Q: Proline stands out at this site on bacterial 3-hydroxyanthranilate 3,4-dioxygenase, recurring in several loops that face a 68-residue minibinder.

The target sequence is: MAELEPVHLMRWIDENRSLFTPPVANKEVFPESEFICQIVRGPNARNDFHLDPGDEIFFQLQGDITVRCREPDGRMRDVRVREGEAMLVRAGTPHCPIRPPATWGLVIERKRRPDELDALAWFCEGCGATLHEERFACADIERELKVIIERFNASQALRTCKACGTVLPVPAGA

The starting binder is: GLTEEERRELRKVRRFLRYMLDRLRRFNERYGGGDDDDDDNERLFAAFDPDNYTDEEILEMMVYYYSI

This is the structural model for those sequences.
């Protein structure tokens, strides 16, 4: 859609539901823009945290989600994003959206500069210690995420907390 | 009757839902307030409770592994 025509996002969702075939739940609305503007369908089976070098906006088109964020002091915070609400996640904030079934969201990100790296991180759910962090150049987000997530989940050693021994589960269907 | 593949899928998705529900409940117990009981929390927890879904609903559920 390069023309100056608005997109009614809920109508677009209704017309395009079949495009959201697992394992992929993200579809871009304005791929020609300088933004990464994606419609996202829940539920999501992830427990990794994303670190984006830019800001991210989460807006809920249908249903409520929780975005789990790690604050600079290491504390975790669950932020509810209700239908019709928007949340700003500032650059570098590790965040993990928790999306229930039957939810639809809009996520807006800035396209990366060539020298910028994203990261994925996993934190122990028993004590909060960092289990693993991996930086990557974000040329194809979904492909990069798949490789990194599958490698982490395949390693019981990485999923086991060295500080407290708690094992982070593999999300179902991974 | 259900096939073996369908039974395996049911167990997988129900385990996923239970894991997500546990994540939310444990967090709320550790860090949640003694604020007003929250219909939003009840709704969120119910959405991940595998006991709130029939086997047919589970088998039709699409689970996404790489969404942002």
């Amino acid at each position: 859609m390069a023309e100056l025509e608005p997109v009614h996002l809920m109508r677009w969702i209704d017309e395009n539901r079949s495009l959201f075939t697992p394992p992929v739940a993200n579809k871009e609305v304005f791929p020609e823009s300088e933004f990464i503007c994606q419609i996202v369908r829940g539920p999501n089976a992830r427990n990794d945290f994303h670190l984006d070098p830019g800001d991210e906006i989460f807006f809920q088109l249908q249903g409520d989600i929780t975005v789990r964020c790690r604050e600079p002091d290491g504390r975790m915070r669950d932020v509810r994003v209700r239908e019709g609400e928007a949340m700003l996640v500032r650059a570098g904030t590790p965040h993990c959206p928790i999306r229930p079934p039957a939810t639809w969201g809009l996520v807006i990100e800035r396209k990366r500069r060539p020298d910028e790296l994203d990261a994925l991180a996993w934190f122990c759910e028993g004590c909060g210690a960092t289990l693993h962090e991996e930086r990557f150049a974000c040329a194809d987000i979904e492909r990069e995420l798949k490789v990194i997530i599958e490698r982490f989940n395949a390693s019981q050693a990485l999923r086991t907390c060295k500080a407290c021994g708690t094992v982070l589960p593999v999300p179902a269907g991974a | 009757g259900l096939t073996e593949e369908e039974r395996r899928e049911l167990r997988k998705v129900r385990r996923f839902l239970r894991y997500m529900l546990d994540r939310l409940r444990r967090f709320n117990e550790r860090y949640g307030g003694g604020d007003d009981d929250d219909d939003d929390n009840e709704r969120l927890f119910a959405a991940f409770d595998p006991d709130n879904y029939t086997d047919e609903e589970i088998l039709e559920m699409m689970v996404y592994y790489y969404s942002i």

What kind of evidence describes the pair?

A: The structures are computed, and each change in binding is a prediction of how well the interface holds together, not a measurement.

Q: What does Y to W at position 65, in the binder's tail, do?

A: The modelled interaction stays about the same, so the starting design remains the current lead. Both rings rest against target A45 and A172. Tryptophan loses target P23, and its extra bulk brings no net benefit.

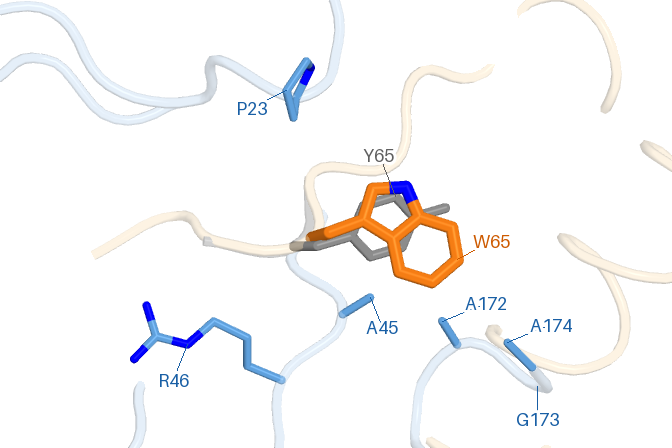
Y to W at position 65, with the old side chain gray, the new one orange and target residues, including P23, A45 and A172, blue. These views use one predicted model apiece and draw its polar contacts as dashes; some don't hold up in repeat predictions, and the text doesn't count them.

Q: And Y to R at position 53, in a binder loop?

A: Predicted binding gets far weaker. Y53 only grazes target P101, yet the arginine variant cannot be placed reliably. So slight a contact does not explain the loss.

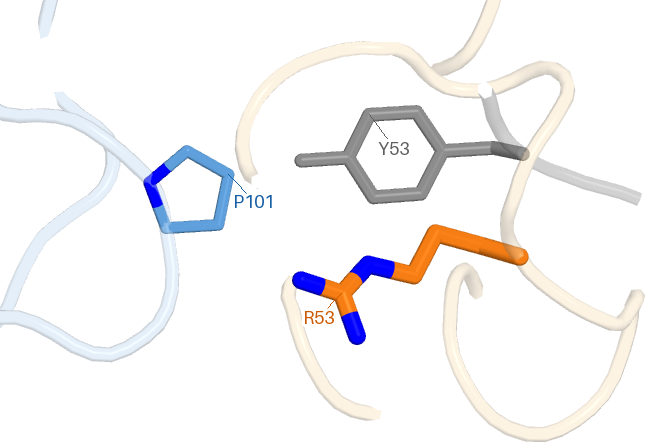
Y to R at position 53, beside target P101.

Q: What about Y to M at position 66, in the tail?

A: This weakens the modelled interaction. Y66 lies against target P23, L145, K146 and I149 and hydrogen-bonds to E150. Of these, methionine keeps only K146 and I149, which suggests that this target helix suits a broad ring with a polar tip.

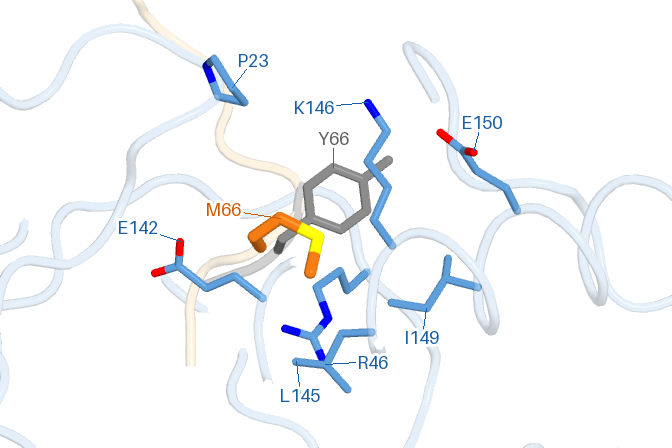
Y to M at position 66, with target L145, K146, I149 and E150.

Q: How does Y to R at position 19, in the first helix, fare?

A: The modelled interaction is much weaker. Y19 hydrogen-bonds to target N47 and E125 and leans on P169 and P171. With arginine, this design has no dependable bound arrangement, leaving the cause uncertain.

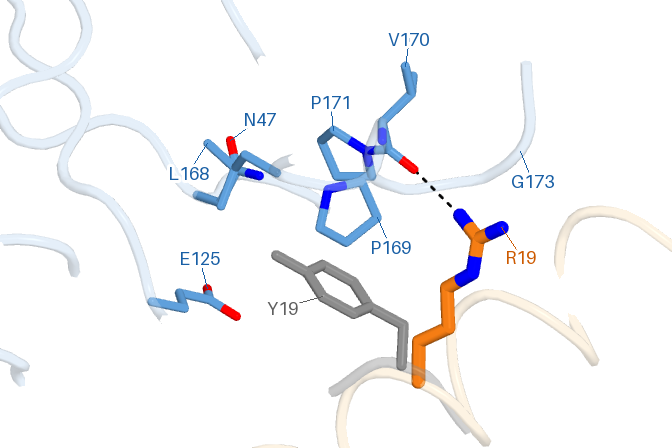
Y to R at position 19, near target N47, E125, P169 and P171.

Q: The next step pairs D to A at position 40, in the second helix, with M to P at position 62, in the tail. What happens?

A: The modelled interaction gets far stronger, and this becomes the current lead. Alanine gives up salt bridges to target R80 and R82 but keeps the backbone hydrogen bond to R80. Proline retains contact with target P22 and adds R41. Its rigid ring may steady the tail, but neither mutation can be credited alone.

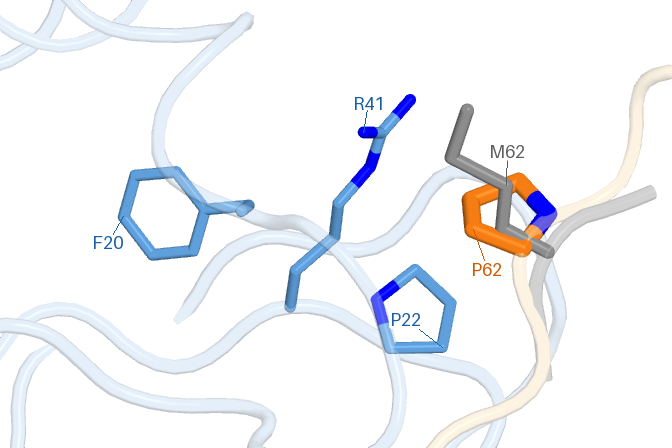
M to P at position 62, with target F20, P22 and R41.

Q: What follows from Y to W at position 64 with Y to D at position 66, both in the tail?

A: Together they weaken predicted binding. W64 keeps broad contact with the target loops around P22 and G42. D66, however, only brushes target K146, losing the tyrosine's contacts with P23, L145, I149 and E150. A short, acidic side chain plausibly suits that patch poorly, though the tryptophan may also contribute.

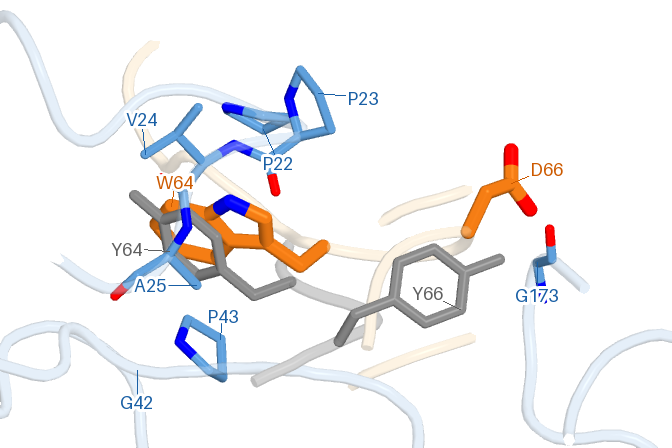
Y to W at position 64 and Y to D at position 66, with target P22, P23, V24 and P43.

Q: And R to Y at position 23, in the first helix?

A: The modelled interaction holds level, so R23 stays. Tyrosine gives up a salt bridge to target E125 and a hydrogen bond to the R46 backbone. It also removes a positive charge near target R68 and settles against R68 and I98, so the effects may cancel.

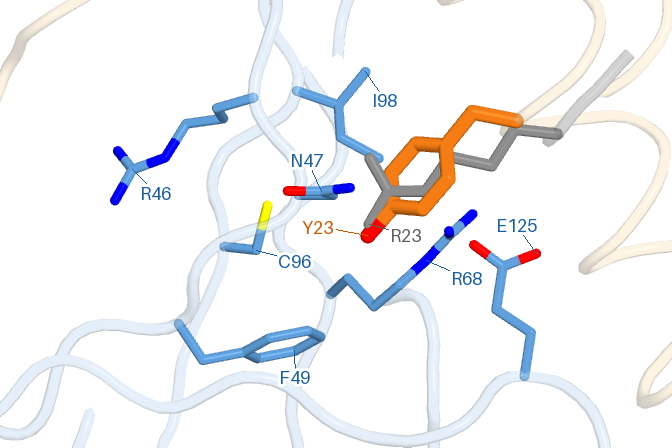
R to Y at position 23, among target R46, R68, I98 and E125.

Q: What about N to S at position 41, in the second helix, with Y to F at position 65?

A: The pair makes the modelled interaction far weaker. Serine preserves a hydrogen bond to target R80. In the current lead, Y65 hydrogen-bonds to the backbones of target P23 and G173, and phenylalanine loses both bonds. The missing hydroxyl may matter, but this step does not isolate it.

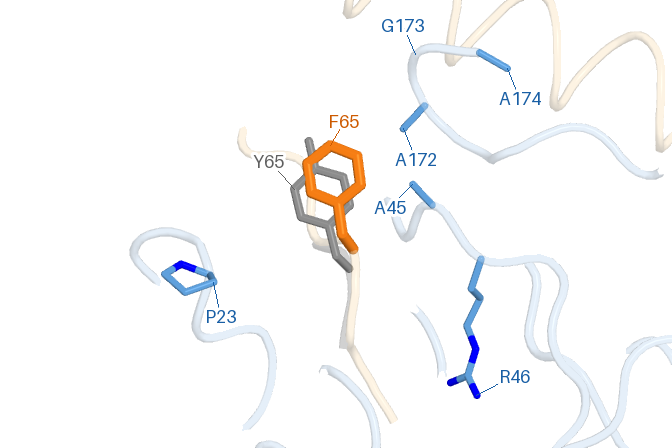
Y to F at position 65, with target P23, A45, A172 and G173.

Q: How about F to G at position 16, in the first helix, with Y to P at position 65?

A: Binding is predicted to be weaker. F16 covers target P43, N44, A45 and A172, whereas glycine hardly reaches the surface. P65 loses the tyrosine's bonds to target P23 and G173, and neighbouring Y64 loses a backbone bond to target A45. Proline may distort the tail, or glycine may loosen the helix.

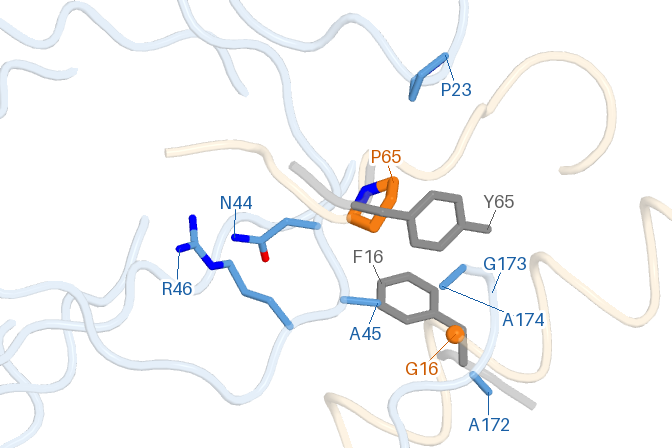
F to G at position 16 and Y to P at position 65, near target P23, A45 and G173.

Q: What does Y to R at position 19 do on the current lead?

A: This time the modelled interaction is essentially unchanged, and Y19 is retained. Arginine exchanges target N47, P169 and P171 for A172, while binder D36 gains a salt bridge to target R80. The mutation's cost evidently depends on the rest of the binder.

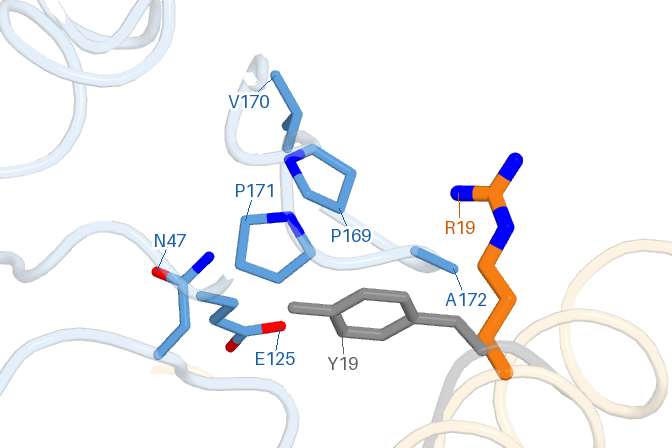
Y to R at position 19, with target N47, P169, P171 and A172.

Q: And F to A at position 16?

A: The modelled interaction gets stronger, making this the current lead. Alanine only skims target A45 and A172, but binder L17 now reaches target P43, and Y19 gains target V170 and a hydrogen bond to the P169 backbone. Removing the ring may let the helix seat better. Similar gains accompany glycine, so that earlier setback may reflect its partner proline or glycine's flexibility.

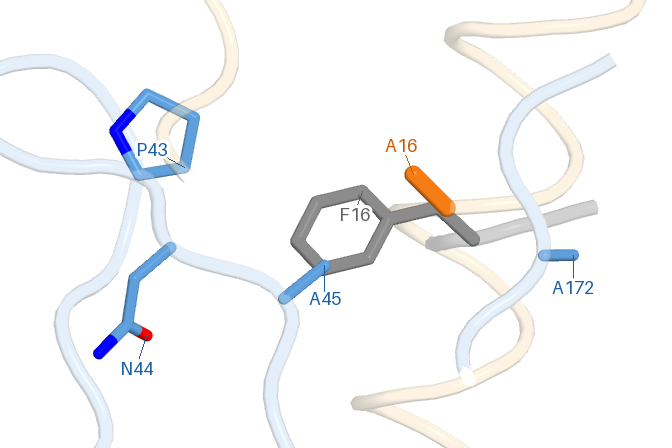
F to A at position 16, facing target P43, N44, A45 and A172.

Q: What comes of Y to W at position 19 with F to D at position 48, in the second helix?

A: Predicted binding weakens sharply, with no trustworthy placement for the binder. In the current lead, Y19 lies along target P169 to P171, and F48 covers I98, R99 and P100. A charge on that largely nonpolar patch could be costly, though the bulkier W19 cannot be ruled out.

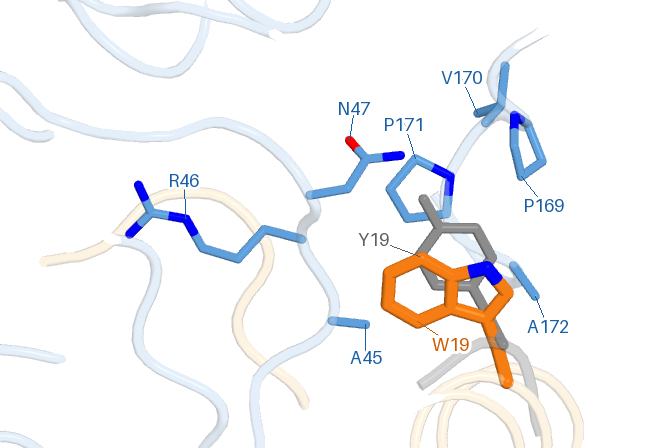
Y to W at position 19, beside target N47, P169, V170 and P171.

Q: How does R to L at position 15, in the first helix, do with A to V at position 40?

A: The modelled interaction comes out weaker. Either residue at position 15 makes only glancing contact with target A172. Valine presses closer to target R80 and R82, while binder contacts with target C127, M76 and F20 disappear. The binder may shift, but which mutation is responsible is unclear.

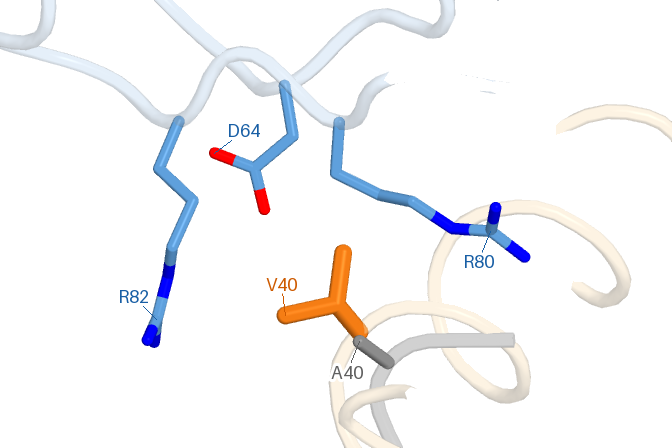
A to V at position 40, with target D64, R80 and R82.

Q: And Y to V at position 53?

A: A far weaker modelled interaction results. In the current lead, Y53 rests on target P101. Valine finds no steady contact, and binder Y19 and Y64 lose hydrogen bonds to target N47 and R41. Since arginine also fares badly here, the tyrosine may help organize the binder's loop.

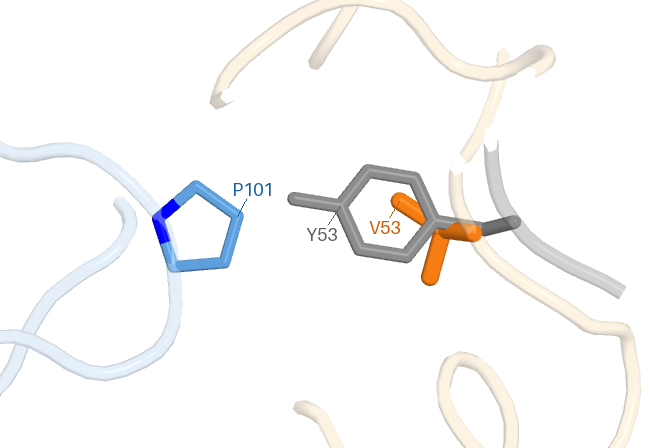
Y to V at position 53, beside target P101.

Q: What about M to W at position 20, in the first helix, with F to I at position 48?

A: The modelled interaction is again much weaker, and no reliable complex emerges. M20 touches target N44 and A45 and shares I98 with binder F48. Tryptophan might crowd that spot and isoleucine might cover it poorly, but their effects cannot be separated.

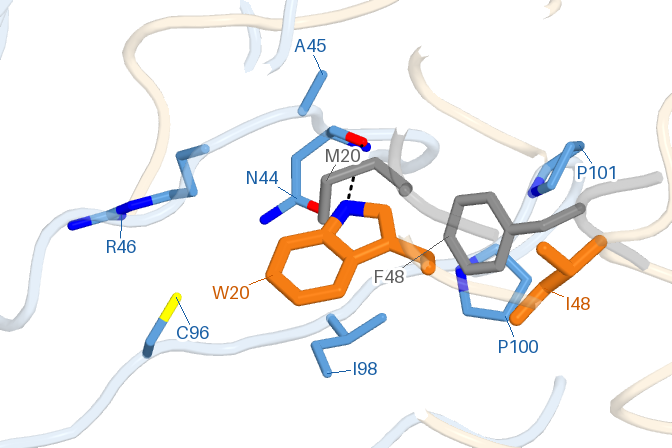
M to W at position 20 and F to I at position 48, around target A45, I98 and P100.

Q: Which design is best overall?

A: The one carrying F to A at position 16, D to A at position 40 and M to P at position 62. Its interface is confidently predicted, and its modelled interaction is far stronger than the starting design's.

Its sequence is: GLTEEERRELRKVRRALRYMLDRLRRFNERYGGGDDDDDANERLFAAFDPDNYTDEEILEMPVYYYSI

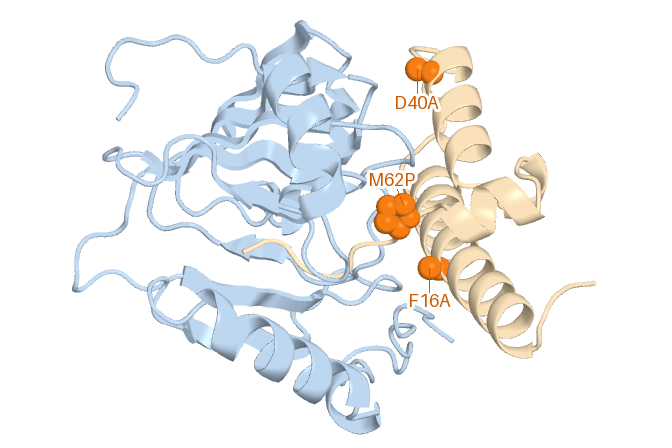
The whole final complex, with the target pale blue, the binder pale orange and side chains that differ from the start as orange spheres.

Q: So what does this target want from a binder?

A: The predictions favor a tyrosine-rich tail, with Y64 against the target loops around P22 and G42, Y65 paired with the backbone of target P23, and Y66 reaching target I149 and E150. They also favor keeping Y53 by target P101 and, on the evidence of paired mutations, nonpolar M20 and F48 over target I98. Binder position 16 does better with a small alanine, and A40 and P62 are favored as a pair. Position 23 accepts arginine or tyrosine, while position 19 tolerates arginine in only one of two backgrounds. The changes to avoid are replacing the ring at 53 or 66 and, less certainly, putting charge at 48, extra bulk at 20, valine at 40, or phenylalanine or proline at 65.